Q: What is the target, and where does the binder sit?

A: It is a C-type lectin domain-containing protein from Alphaproteobacteria. The site combines a helix bearing exposed hydrophobic side chains, a loop with accessible backbone, and another helical patch, with several arginines among them.

Q: The target sequence is MSFIGATMAVMMTFMQGVDETGTAVARPIGSVQTDSATGSKYQIFEFYGRPPHTWEHARRMVKGYIIDGREGQLATVKDVTTHYFLILNFPEMRNLPMWIGLYAQCNETAELFWADDTPLADQAFRGFADGVARKISRSCTGRNKNSGNTAPIYYQPDEFGVRWQMGSSKQNLQYMMVEFPKPKEEAEAGEGETGETQQP

The starting design, a 77-residue minibinder, is QKRYSLYDFLYMGRTYLQYRRARARAEASDDPDDADPDSRDLYRFSDDETAAFQRVLAQADDQGLGPELRELLDRLQ

How should I read the comparisons?

A: Each variant is made from the best design so far and judged against it. Both the structures and the binding effects are computed, not measured, and may be mistaken.

Q: After Y11->Q + T15->Y in the binder, does binding go down?

A: Yes, predicted binding drops sharply. In binder helix 1, Y11 rests against target I87, R94, G161 and V162 and hydrogen-bonds to the target backbone at D158 and G161. The backbone of binder T15 bonds to target R163. The variant has no reliable pose. Losing the ring at 11 or adding bulk at 15 could be responsible.

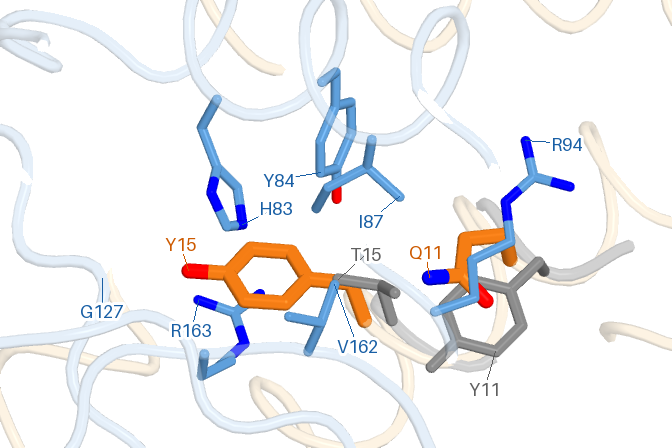
Y11->Q + T15->Y overlaid on the earlier pose near target I87, R94 and R163, with old side chains gray, new ones orange and target residues blue. Throughout, dashed lines are the polar contacts of just the one model drawn; the text goes by what most predictions agree on, which may be fewer bonds.

Q: Is complex formation favoured or disfavoured by E49->A?

A: Strongly disfavoured, in the prediction. E49, in binder helix 3, lies against target V80 and Y84, hydrogen-bonds to Y84 and forms a salt bridge with R163. Alanine can make neither polar link, which probably explains why no convincing complex emerges.

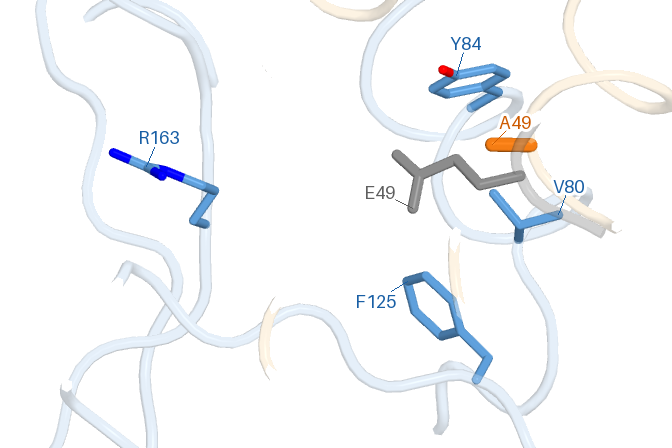
E49->A beside target V80, Y84 and R163.

Q: True or false: D8->W + R14->Y would outperform the best design so far.

A: False, it is expected to underperform badly. In helix 1, D8 pairs with target R94, and R14 bonds to the backbone of target E159. Large aromatics may suit these polar contacts poorly, but the variant's placement is uncertain, and neither substitution can be singled out.

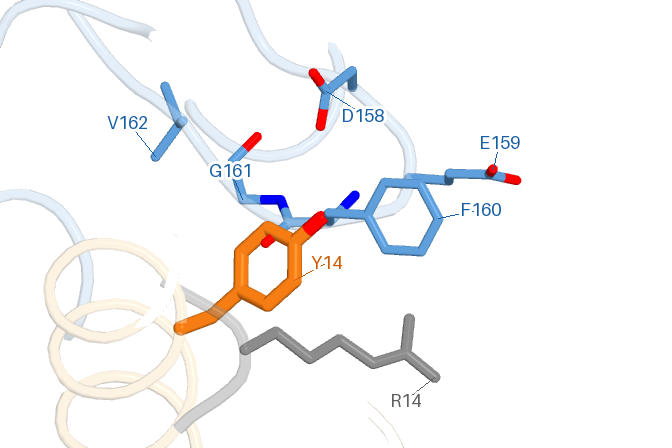
R14->Y overlaid on the earlier pose beside target E159, F160 and G161.

Q: Assess whether A52->D damages binding.

A: It does; modelled binding suffers greatly, leaving no dependable pose. The methyl group of A52, in helix 3, fits against target V80 and Y84. Aspartate likely pushes a charge into a snug, hydrophobic spot where shedding water is costly.

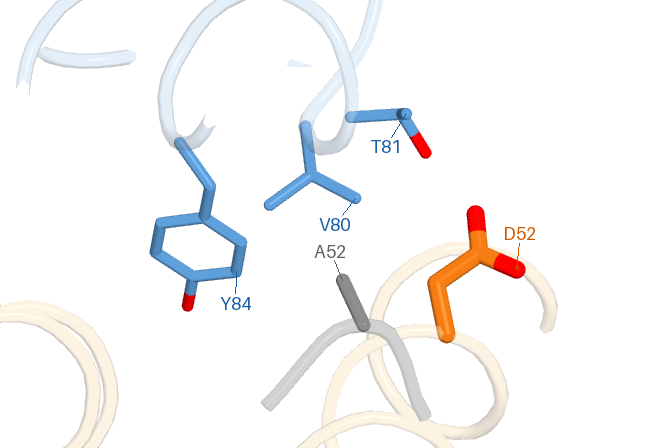
A52->D beside target V80, T81 and Y84.

Q: True or false: Y43->H changes binding very little.

A: False; predicted binding deteriorates severely. Y43, in helix 2, leans on target A133. Histidine is smaller and more polar, but the variant cannot be placed confidently, and the old contact alone doesn't explain so large a loss.

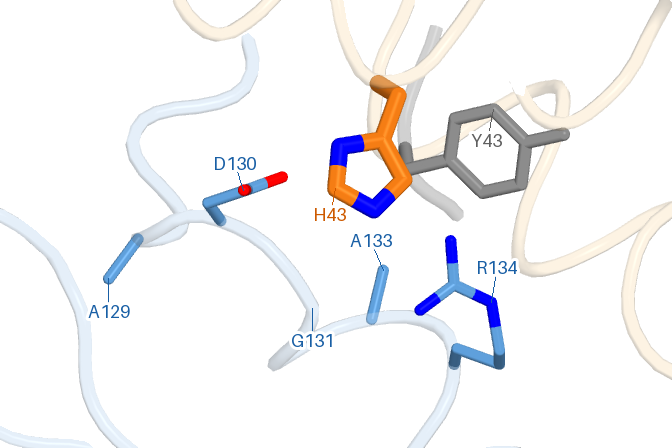
Y43->H near target D130, A133 and R134.

Q: Does R25->Q weaken the interaction?

A: Yes, the computed interaction is much weaker, with no clear docking position. R25, in helix 1, forms a salt bridge with target D130. Glutamine is shorter and neutral, so the missing charge pair is the likely cause.

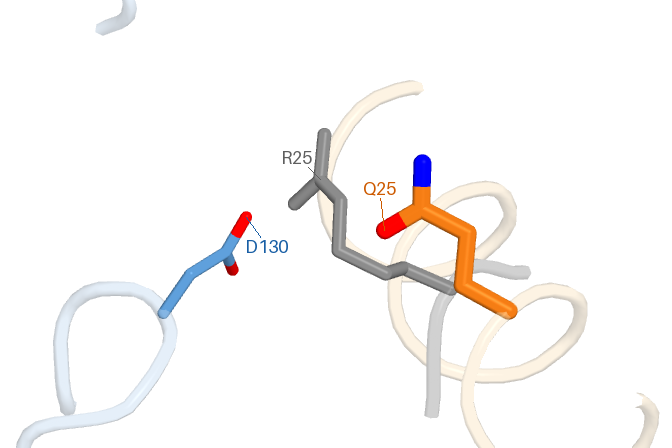
R25->Q opposite target D130.

Q: After D8->A + M12->A, does binding go down?

A: Yes, it is predicted to fall steeply. Binder D8 pairs with target R94, while M12, also in helix 1, covers target Y84, I87 and L88. With both trimmed, no trustworthy pose remains. This variant alone cannot say which loss matters.

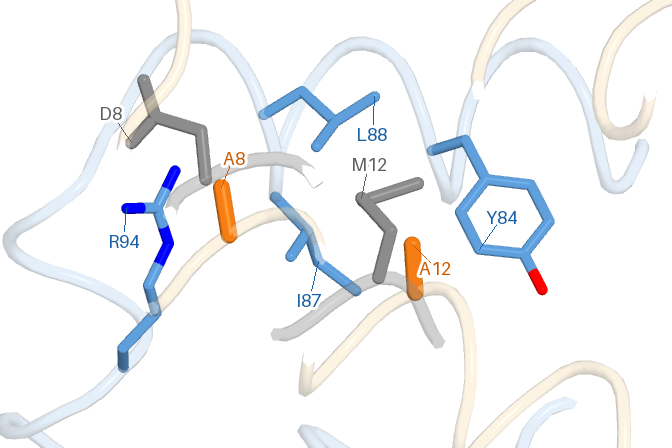
D8->A + M12->A beside target Y84, I87, L88 and R94.

Q: Is complex formation favoured or disfavoured by Y7->E?

A: Favoured in the prediction, so E7 is carried forward. At this helix 1 position, tyrosine and glutamate both only graze target R94, and the backbone of binder T15 loses its bond to target R163. These contacts don't account for the gain.

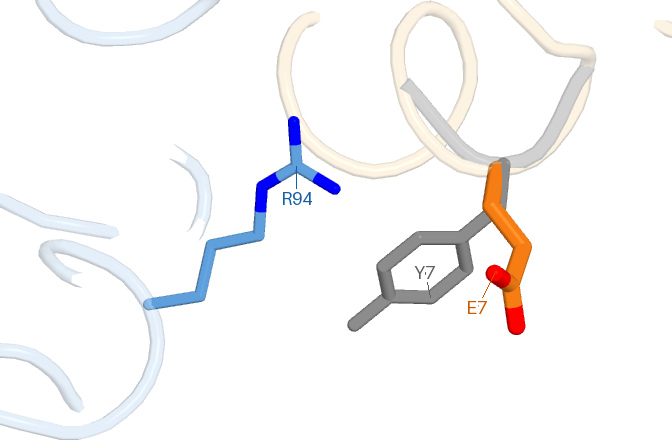
Y7->E near target R94.

Q: True or false: M12->A + R14->K would outperform the best design so far.

A: True, by a wide predicted margin, and both are kept. Binder A12 touches only target Y84, where methionine also reaches I87 and L88. Binder K14 retains arginine's contact with target F160 and adds a bond to the E159 backbone.

Elsewhere, binder E7 gains a salt bridge with target R94, F9 meets target L88, and T15 regains its bond to target R163, though Y11 leaves target I87. Smaller side chains may let helix 1 settle more closely. Since M12->A is tolerated here, suspicion for the earlier loss falls on D8->A, although the surrounding sequence differs.

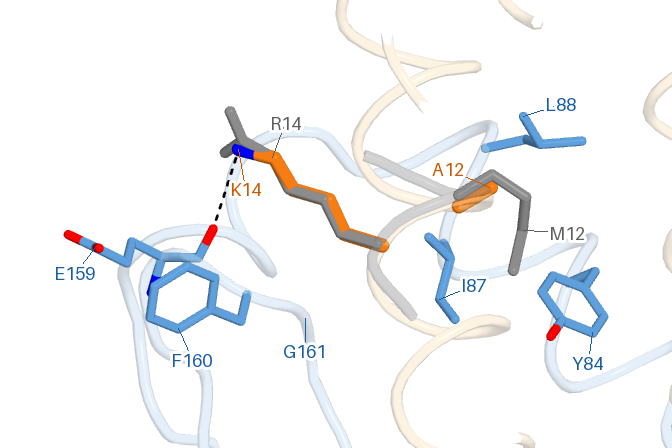
M12->A + R14->K beside target Y84, L88, E159 and F160.

Q: Assess whether K14->T + Q18->W damages binding.

A: It does; predicted binding suffers. Binder T14 still touches target F160 but lacks lysine's bond to the E159 backbone. Further along helix 1, W18 reaches target A129 and D130 but gives up glutamine's bond to the F160 backbone. Binder T15 also loses its hold on target V162 and R163. The new packing apparently cannot repay the lost hydrogen bonds.

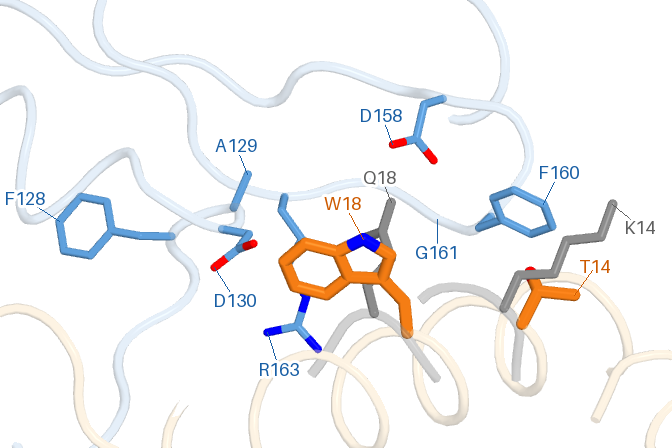
K14->T + Q18->W among target A129, D130, F160 and R163.

Q: True or false: D33->M + D38->T changes binding very little.

A: True, as modelled, and the pair is not kept. In a binder loop, M33 trades a salt bridge with target R138 for broader packing along R134, S137 and R138. In helix 2, T38 only brushes target T109, which D38 rests against, and L42 leaves target S137. Gains and losses may cancel.

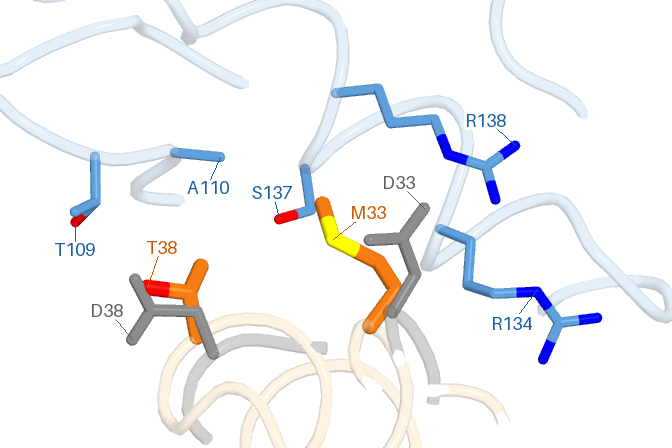
D33->M + D38->T near target T109, R134, S137 and R138.

Q: Does E7->K weaken the interaction?

A: No, the predicted interaction is essentially unaffected, and E7 stays. Lysine lies against target R94 in place of glutamate's salt bridge. That a charge reversal is tolerated suggests this bridge contributes little.

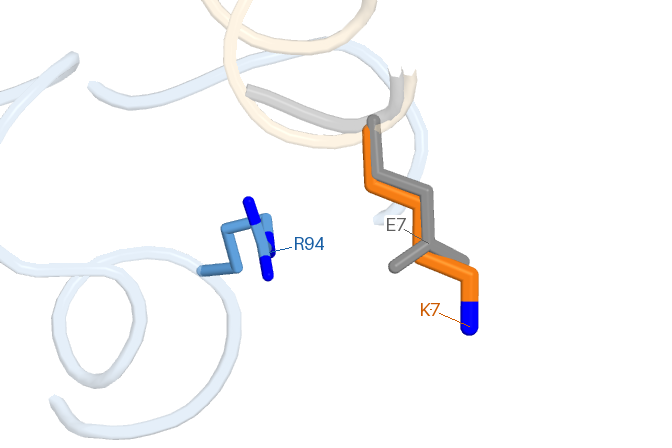
E7->K beside target R94.

Q: After Y4->S + A22->K, does binding go down?

A: Yes, computed binding falls a long way, with no credible pose. Y4, in the binder's opening loop, covers target L88 and N89 and hydrogen-bonds to N89. A22, in helix 1, sits against target D130. Serine may leave a gap, or lysine may be too large despite its complementary charge.

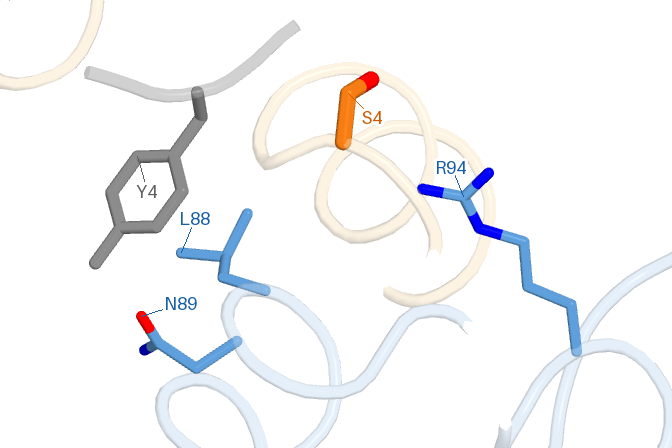
Y4->S overlaid on the earlier pose near target L88, N89 and R94.

Q: Is complex formation favoured or disfavoured by Y11->W + T15->S?

A: Neither; predicted binding is about level, so the pair is left out. Binder W11 keeps the packing against target R94, G161 and V162 without tyrosine's hydrogen bonds. Binder S15 loses threonine's packing but adds bonds to target H83 and R163. Nearby, binder K14 shifts from target E159 and F160 to G161. An aromatic at 11 with a small residue at 15 seems to preserve the fit.

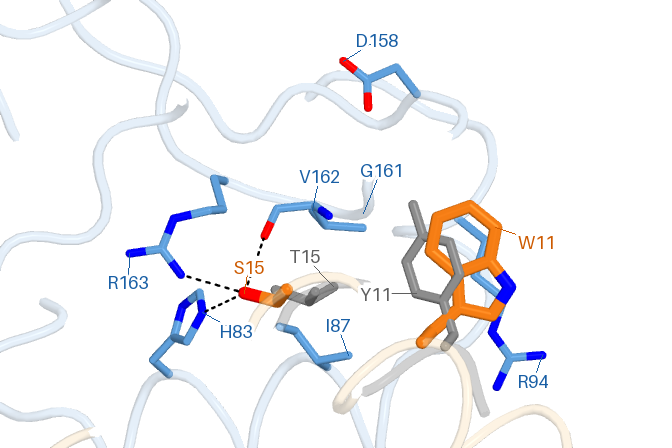
Y11->W + T15->S among target H83, R94, V162 and R163.

Q: True or false: S39->V + Y43->Q would outperform the best design so far.

A: True, it is expected to bind better, and both are kept. In helix 2, V39 sits against target A133 and R134, which serine only skims, and Q43 maintains the contact with target A133. Binder R25 adds packing against target D130, while L42 leaves target S137. Valine's nonpolar surface plausibly helps, though its effect isn't isolated. Position 43 evidently needs no ring here, so histidine's poor result remains unexplained.

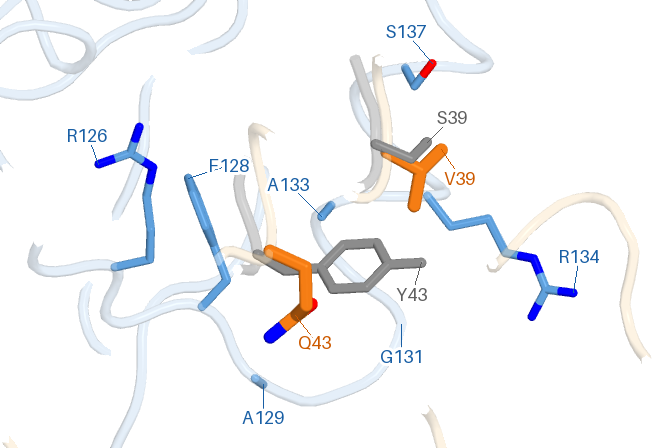
S39->V + Y43->Q beside target A133, R134 and S137.

Q: Which design is best overall?

A: The one carrying Y7->E + M12->A + R14->K + S39->V + Y43->Q, which is predicted to bind far better than the start, with a confidently modelled interface.

Its sequence is QKRYSLEDFLYAGKTYLQYRRARARAEASDDPDDADPDVRDLQRFSDDETAAFQRVLAQADDQGLGPELRELLDRLQ

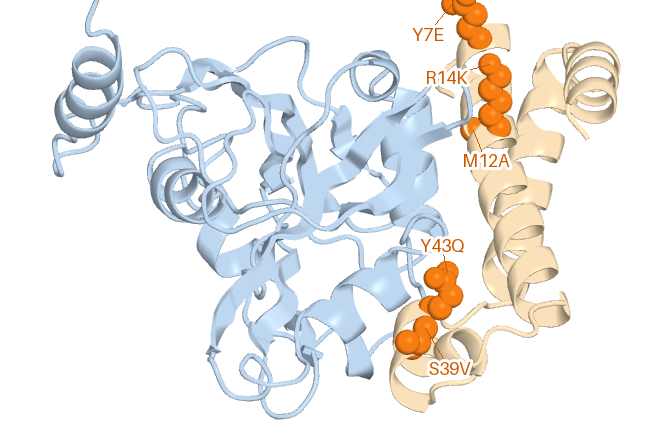
The whole final complex, with the target pale blue, the binder pale orange and side chains that differ from the start as orange spheres.

Q: What does this target want from a binder?

A: The predictions favour charge partners: binder E49 for target R163, R25 for target D130 and, less certainly, D8 for target R94. Against the target's hydrophobic helix, around V80, Y84 and L88, they favour small binder residues at 52 and probably 12, with Y4 alongside.

Along target D158 to R163, they favour a binder aromatic at 11, a small hydroxyl side chain at 15, and K14 and Q18 reaching the target backbone. Near target A133, they favour binder V39 together with Q43. Binder positions 7, 33 and 38 appear more forgiving.

They argue against removing the charge at 25 or 49, placing aspartate at 52 or histidine at 43 and, on the evidence of paired substitutions only, adding bulky aromatics at 8, 14, 15 or 18.